The target was a pyruvate formate lyase-activating protein from Prevotellaceae, or possibly one domain of it, with this sequence: MGIDGKGVTTLVTFMGCQLRCKYCLNERCHGAVYEDDGITPGKGILILSPQQLYDRVKKDNIYFQATGGGVCFGGGEPLEHPEFIMEFRKLCGTRWKITVETALACHPHNIELLAPIVDHWIVDIKDMNPRIREKYTGRVGDSAHQLCYLKQYGIVDNVTIRVPHIPGFNTDEDVKRSIEQVKILGFKDIQEFEYLVLNRK

Its site combined a short helical stretch with a loop and strand near the N terminus. The starting design was an 81-residue helical minibinder: NREERELKKAERILERFEEILKNSDEDDEEDEEELIELIKRFLEIVRRVGIPAVRRRFPGDDNPAYKVVDAYKQYKEQLEQ

This is the structural model for those sequences.
Amino acid sequence: MGIDGKGVTTLVTFMGCQLRCKYCLNERCHGAVYEDDGITPGKGILILSPQQLYDRVKKDNIYFQATGGGVCFGGGEPLEHPEFIMEFRKLCGTRWKITVETALACHPHNIELLAPIVDHWIVDIKDMNPRIREKYTGRVGDSAHQLCYLKQYGIVDNVTIRVPHIPGFNTDEDVKRSIEQVKILGFKDIQEFEYLVLNRK
Amino acid sequence: NREERELKKAERILERFEEILKNSDEDDEEDEEELIELIKRFLEIVRRVGIPAVRRRFPGDDNPAYKVVDAYKQYKEQLEQ
Repeated sequence: MGIDGKGVTTLVTFMGCQLRCKYCLNERCHGAVYEDDGITPGKGILILSPQQLYDRVKKDNIYFQATGGGVCFGGGEPLEHPEFIMEFRKLCGTRWKITVETALACHPHNIELLAPIVDHWIVDIKDMNPRIREKYTGRVGDSAHQLCYLKQYGIVDNVTIRVPHIPGFNTDEDVKRSIEQVKILGFKDIQEFEYLVLNRK
Repeated sequence: NREERELKKAERILERFEEILKNSDEDDEEDEEELIELIKRFLEIVRRVGIPAVRRRFPGDDNPAYKVVDAYKQYKEQLEQ
């Protein structure tokens, strides 16, 4: 780390997510990747190979290494792109920290593929109550189930769990129960936060 | 005074940093390691004297100090996300 704890980090956001969260901060990730012609990338969208991304990001290599930073993959759901991230890890070797920001909205095999190569996981569990989570995300799922895969692969100490207050969907008591369940599963780095509700979407 | 001594160290660091960049091939590992160490030393000075003092001493958007200070500022703001 350079100054006072955390490394310089470049955020890379993927298109695509299975969830339809009411307060999604990256709603654009659900849009079309290409224009109507099927060839022209949509405005503000880059179509990159892992090598092309690496070439763009490597200009900050010395800042990453000086501070213990690197790249954080987020956006929609980065775990839908495990092969991309695996190839990127090969390109940067161990020089750069790779972090993922994820809701774990993916097939568990993708967690298995990424577990040995991702240095830190930032997991937004939504709510540990499956009924609340389904109401908010629009998808059936169970955060406890997915967290057990992280535990199974022995990476609990490299995970930050984020537990959101979700206005209109969960209560302070729901958040407290979620935190207790996450602790029971063995996770220790837990961050409580409130979703930014900018406007009606 | 102590702030001025630290800022003079920062100035020498930036001069060496620019010298290496001017004379270096991209893939020189020894130069890469020196650049990394120079950034670490510069960031410690920023921590000691504060961002405002560094920006006053090294004004301009194309100054190498500006890029290092922006990297430090970006890092601190991550905690608010």

Binder helix 2 lay against I62, Y63, Q65 and A66 of the target helix, while helix 4 reached target Y63 and the segment from K6 to T9. All structures and outcomes below reflect a computed view of the interface, not laboratory measurement. Each mutant was compared with the parent sequence, the best design up to that point.

K40W+Y75F replaced a lysine resting on target A66 and a tyrosine lying against target K6 and G7. The mutant came out behind in the prediction. It could not be placed reliably on the target, so contacts could not distinguish the cost of added bulk from that of the lost hydroxyl.

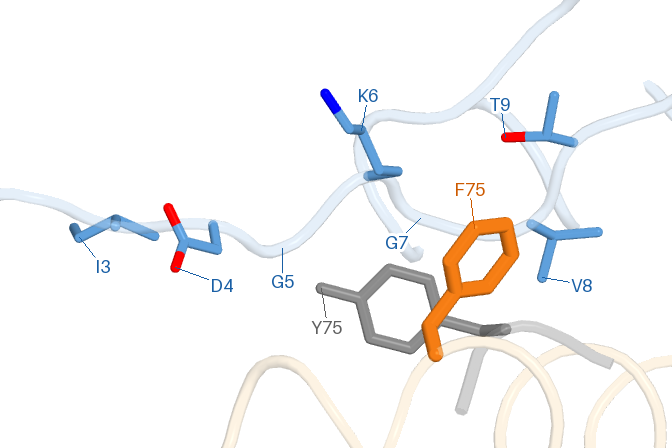
Y75F near target K6, G7 and V8, with the old side chain gray, the new one orange and target residues blue. Here and below, any dashes link polar atoms that lie close in one sampled model; the text counts only contacts that most of the models share.

I45L+Y72F altered two residues that lacked steady target contacts. The prediction was essentially unchanged, and the parent sequence was retained. Neither replacement engaged the target, and a new hydrogen bond from binder Y75 to the backbone of target G2 brought no evident benefit.

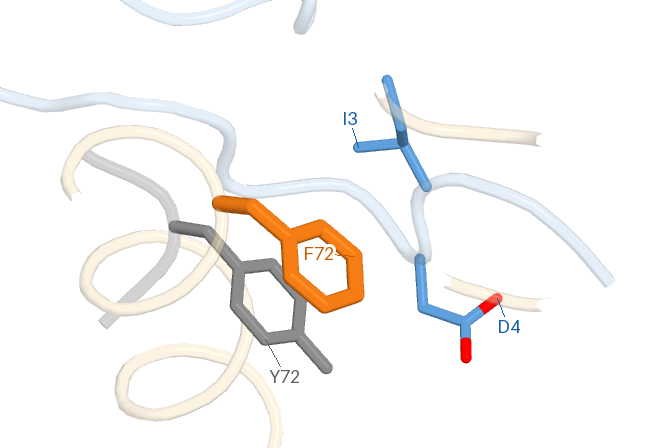
Y72F with target I3 and D4.

In E32D+I39W+K67R, the original glutamate had hydrogen-bonded to target N61, the isoleucine had sat against target I62, Y63 and A66, and the lysine had touched target Y63. This combination was far inferior by the score. No dependable binding mode emerged, perhaps because tryptophan was too large for the middle of the interface, although the other mutations may have contributed.

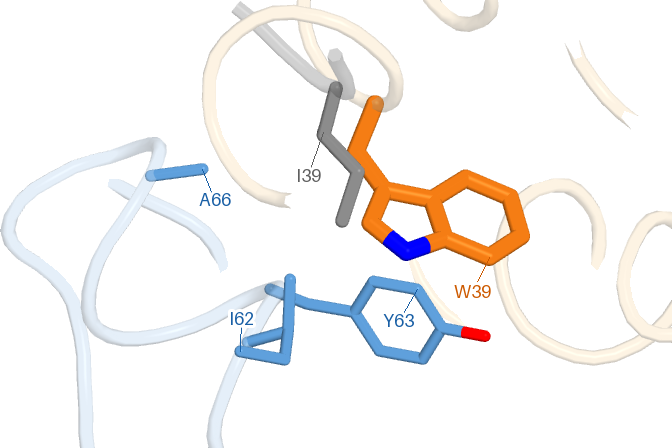
I39W with target I62, Y63 and A66.

I36V+L43F+R48K changed an isoleucine contacting target I62, Q65 and A66, a leucine grazing target T67, and an arginine without a steady partner. The mutant was expected to enhance affinity and became the parent sequence. Valine preserved the old contacts, phenylalanine settled against target T67, and binder K48 remained unengaged. Binder E32 also gained a hydrogen bond to target Q65, and binder A71 met target Y63. The longer reach of the aromatic ring plausibly helped, but no mutation was isolated.

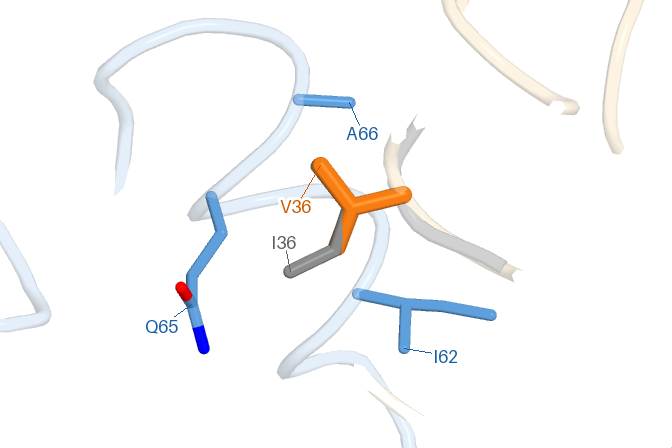
I36V with target I62, Q65 and A66.

I39V+F43Y shortened the residue facing target I62, Y63 and A66 and added a hydroxyl to the ring on target T67. The prediction put it behind its parent. Both positions kept their partners and binder Y75 gained contact with target G7, so the contacts did not explain the decline. Looser packing or a poorly solvated hydroxyl were possible causes.

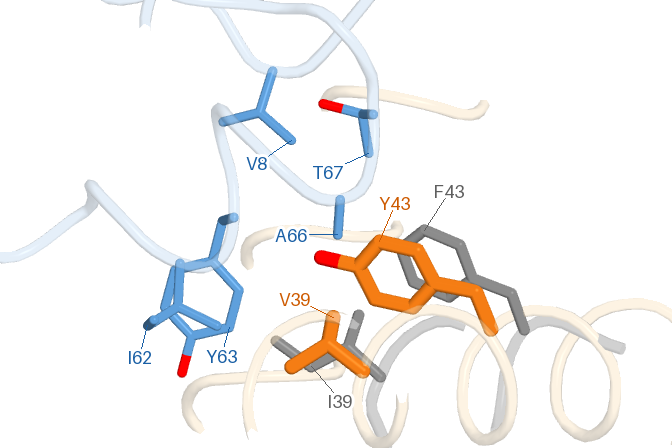
I39V+F43Y with target I62, Y63, A66 and T67.

K67M+A71S replaced two residues lying against target Y63, of which the lysine also formed a salt bridge with target D60. Reduced affinity was predicted. Methionine only brushed Y63 and could not form the salt bridge, while serine stayed against the ring. The lost charge pair may have mattered, as may the added polarity beside an aromatic surface.

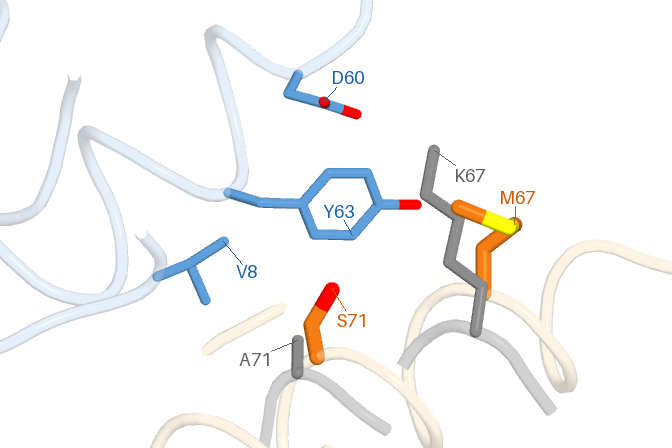
K67M+A71S with target V8, D60 and Y63.

V68I enlarged a valine that scarcely reached target Y63. It came out ahead in the prediction and was carried forward. Isoleucine packed against the target ring, suggesting that one extra carbon filled a small gap while keeping the hydrophobic, branched character of the position.

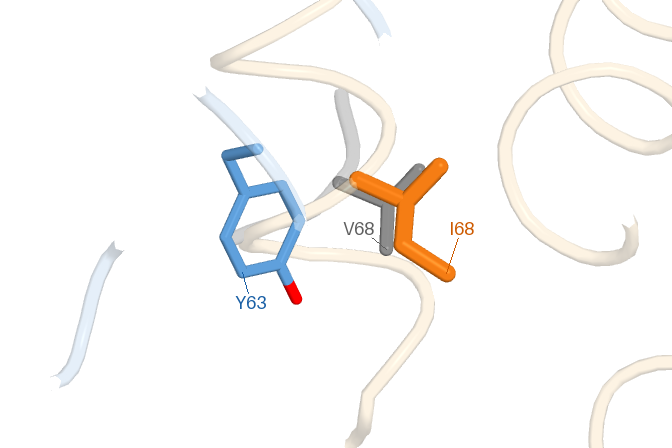
V68I with target Y63.

L35M+F43L+A71W changed residues touching target I62, T67 and Y63, respectively. The mutant was expected to reduce affinity greatly. Leucine still reached T67, but methionine and tryptophan made no steady contact. The binder shifted, separating its I39, Q74 and Y75 from target I62, V8 and T67, respectively. A tryptophan in space suited to alanine could have forced this movement, though its effect was not isolated.

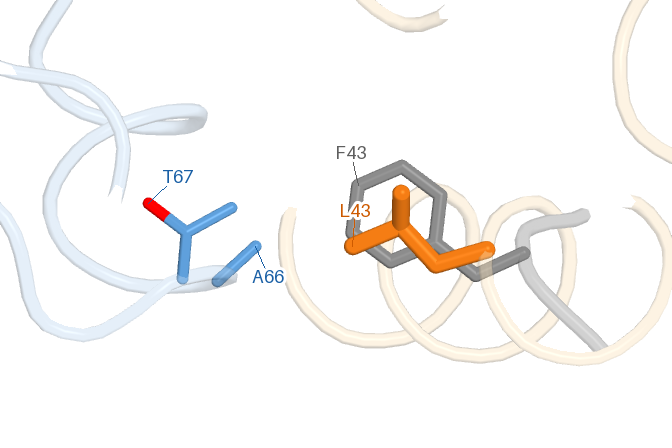
F43L with target A66 and T67.

I39W+K40L+Q74D exchanged the isoleucine on target I62, Y63 and A66, the lysine on target A66, and a glutamine on target V8. It fell far behind in the prediction. The modelled complex was too uncertain to yield contacts. Crowding at binder position 39 was again plausible, as was a penalty for placing aspartate beside a nonpolar valine.

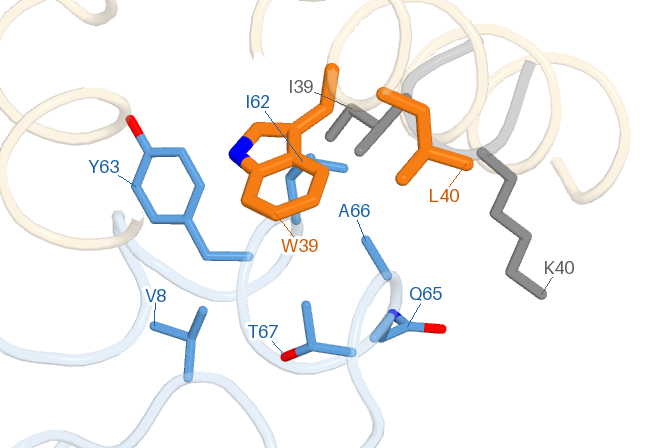
I39W+K40L with target I62, Y63, A66 and T67.

E32R reversed the charge of the residue that hydrogen-bonded to target N61 and Q65. By the score, the result was inferior. Arginine made only glancing contact with target N61 and I62. Glutamate can accept hydrogen bonds from side-chain amides, and the longer arginine, a donor, apparently could not substitute in this geometry.

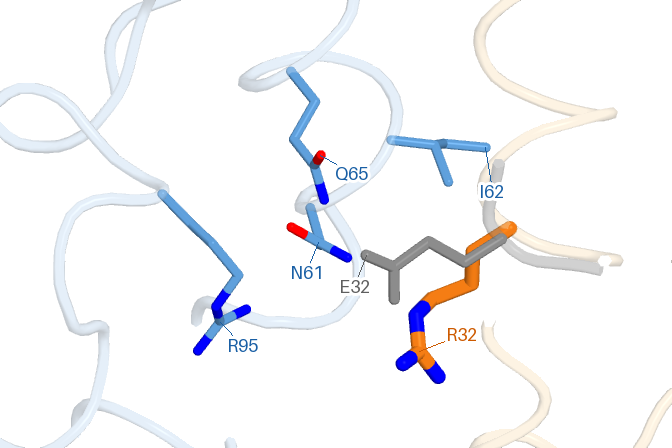
E32R with target N61, I62, Q65 and R95.

F17L+K40H+Q78E altered a phenylalanine on target I62, the lysine on target A66, and a glutamine that lay against target K6 and G7 and hydrogen-bonded to their backbone. These mutations were expected to reduce affinity. Histidine added a hydrogen bond to the backbone of A66, but leucine lost I62 and glutamate merely skimmed the target. Binder V36 also lost target I62 and Q65, and binder A71 lost target Y63. The scattered losses probably outweighed the new bond.

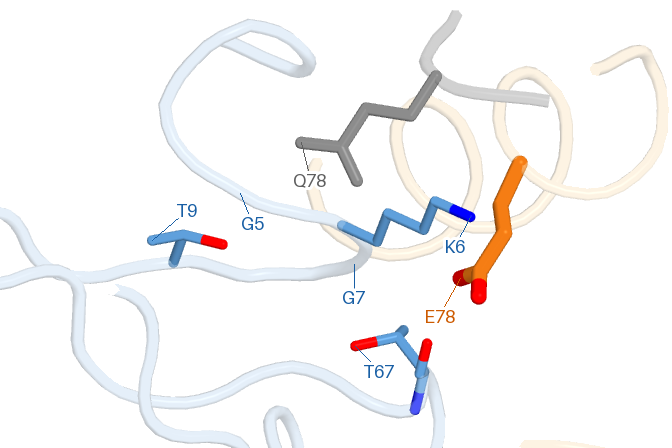
Q78E with target K6, G7 and T67.

A53V+Q78S paired a change in helix 3, at a residue without steady target contact, with shortening of the glutamine bonded to target K6 and G7. The mutant was superior by the score and became the parent sequence. Valine remained unengaged, while serine touched both loop residues and kept the backbone hydrogen bond to G7. Binder Y75 now met target G7 as well. A smaller side chain may have let the loop sit closer, although an indirect effect of A53V could not be excluded.

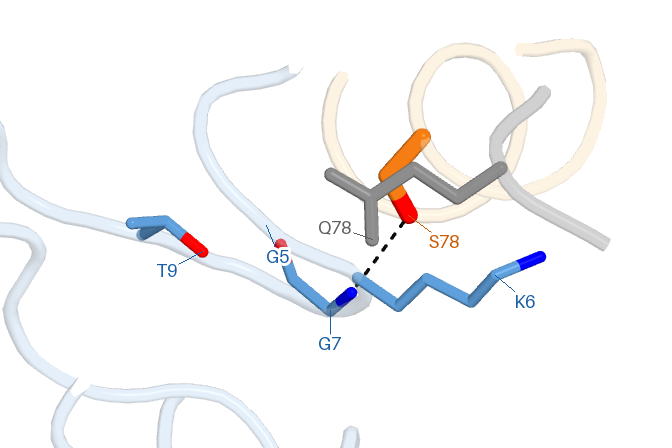
Q78S with target G5, K6, G7 and T9.

F43Q+Y75H replaced two aromatic residues on target T67, the tyrosine also covering target G7. A large loss of affinity was predicted. The binder found no well-defined placement, which suggested that smaller, more polar side chains could not supply the packing of one or both rings.

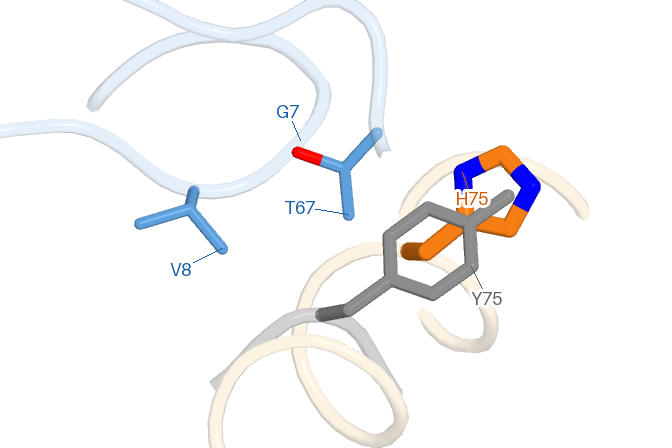
Y75H with target G7, V8 and T67.

E26G+L35R+S78Y changed a loop glutamate grazing target K58, the leucine on target I62, and the serine on target K6 and G7. This mutant came out far behind in the prediction. Glycine made no steady contact, arginine still lay on I62, and tyrosine kept the loop contacts without the hydrogen bond. A charge against a hydrophobic residue and the missing bond were both plausible costs.

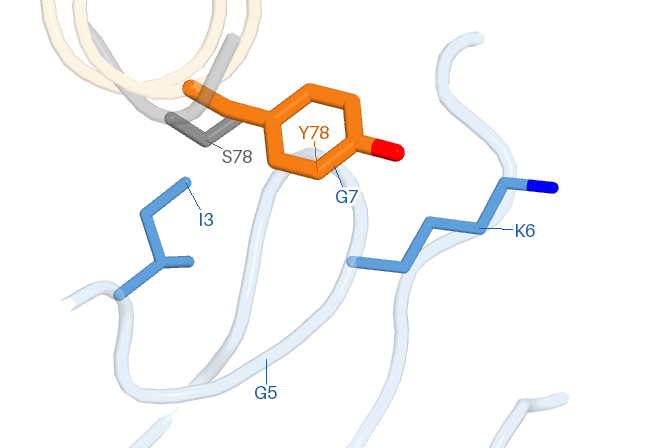
S78Y with target I3, G5, K6 and G7.

I39F+A71H+Y75H altered the isoleucine on target I62, Y63 and A66, the alanine on target Y63, and the tyrosine on target G7 and T67. It proved markedly inferior by the score. No reliable arrangement was obtained, possibly because two enlarged side chains competed for room around Y63.

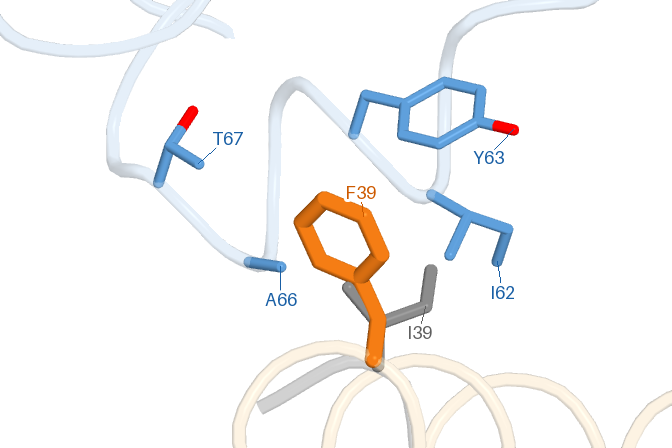
I39F with target I62, Y63, A66 and T67.

I39W+Y75K replaced the same central isoleucine and the tyrosine spanning target G7 and T67. The pair was expected to reduce affinity sharply. The binder again lacked a trustworthy placement, as it had whenever position 39 was aromatic or Y75 was replaced, so either mutation could have been responsible.

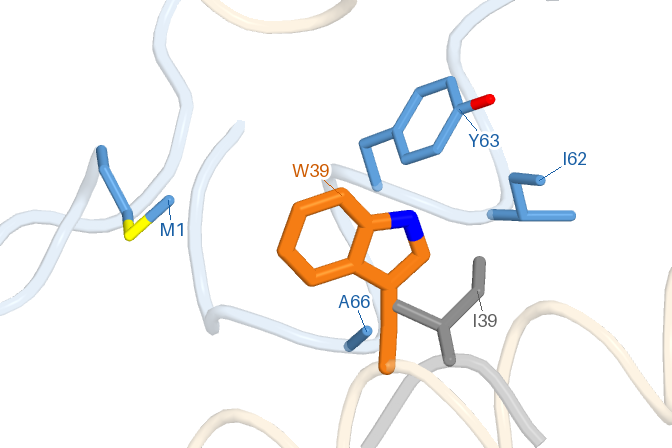
I39W with target M1, I62, Y63 and A66.

The best design overall carried I36V+L43F+R48K+A53V+V68I+Q78S and came out far ahead of the start, with a confidently predicted interface. Its sequence was: NREERELKKAERILERFEEILKNSDEDDEEDEEELVELIKRFFEIVRKVGIPVVRRRFPGDDNPAYKIVDAYKQYKESLEQ

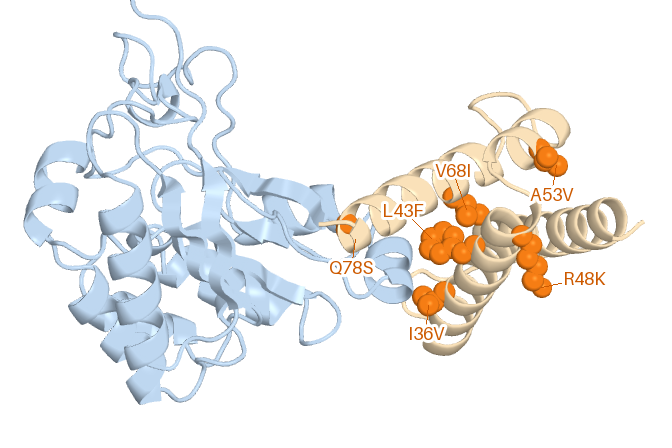
The final complex, with the target pale blue, the binder pale orange and side chains that differ from the start as orange spheres.

The predictions favored a closely fitted hydrophobic surface over target I62, Y63 and A66, supplied by binder F17, L35, V36, I39, I68 and A71. Isoleucine was preferred at positions 39 and 68, and a small alanine at 71. Around this center, the favored binder placed aromatic F43 and Y75 against target T67, K40 against target A66 and Q74 against target V8. Its polar anchors were a glutamate at 32 for target N61 and Q65, a lysine at 67 for target D60, and a small hydrogen-bonding residue at 78 for the backbone of target G7. The predictions disfavored bulky rings at binder positions 39 and 71, arginine at 32 or 35, more polar residues at 43, and replacement of Y75, although only the preferences at 32 and 68 rested on single mutations.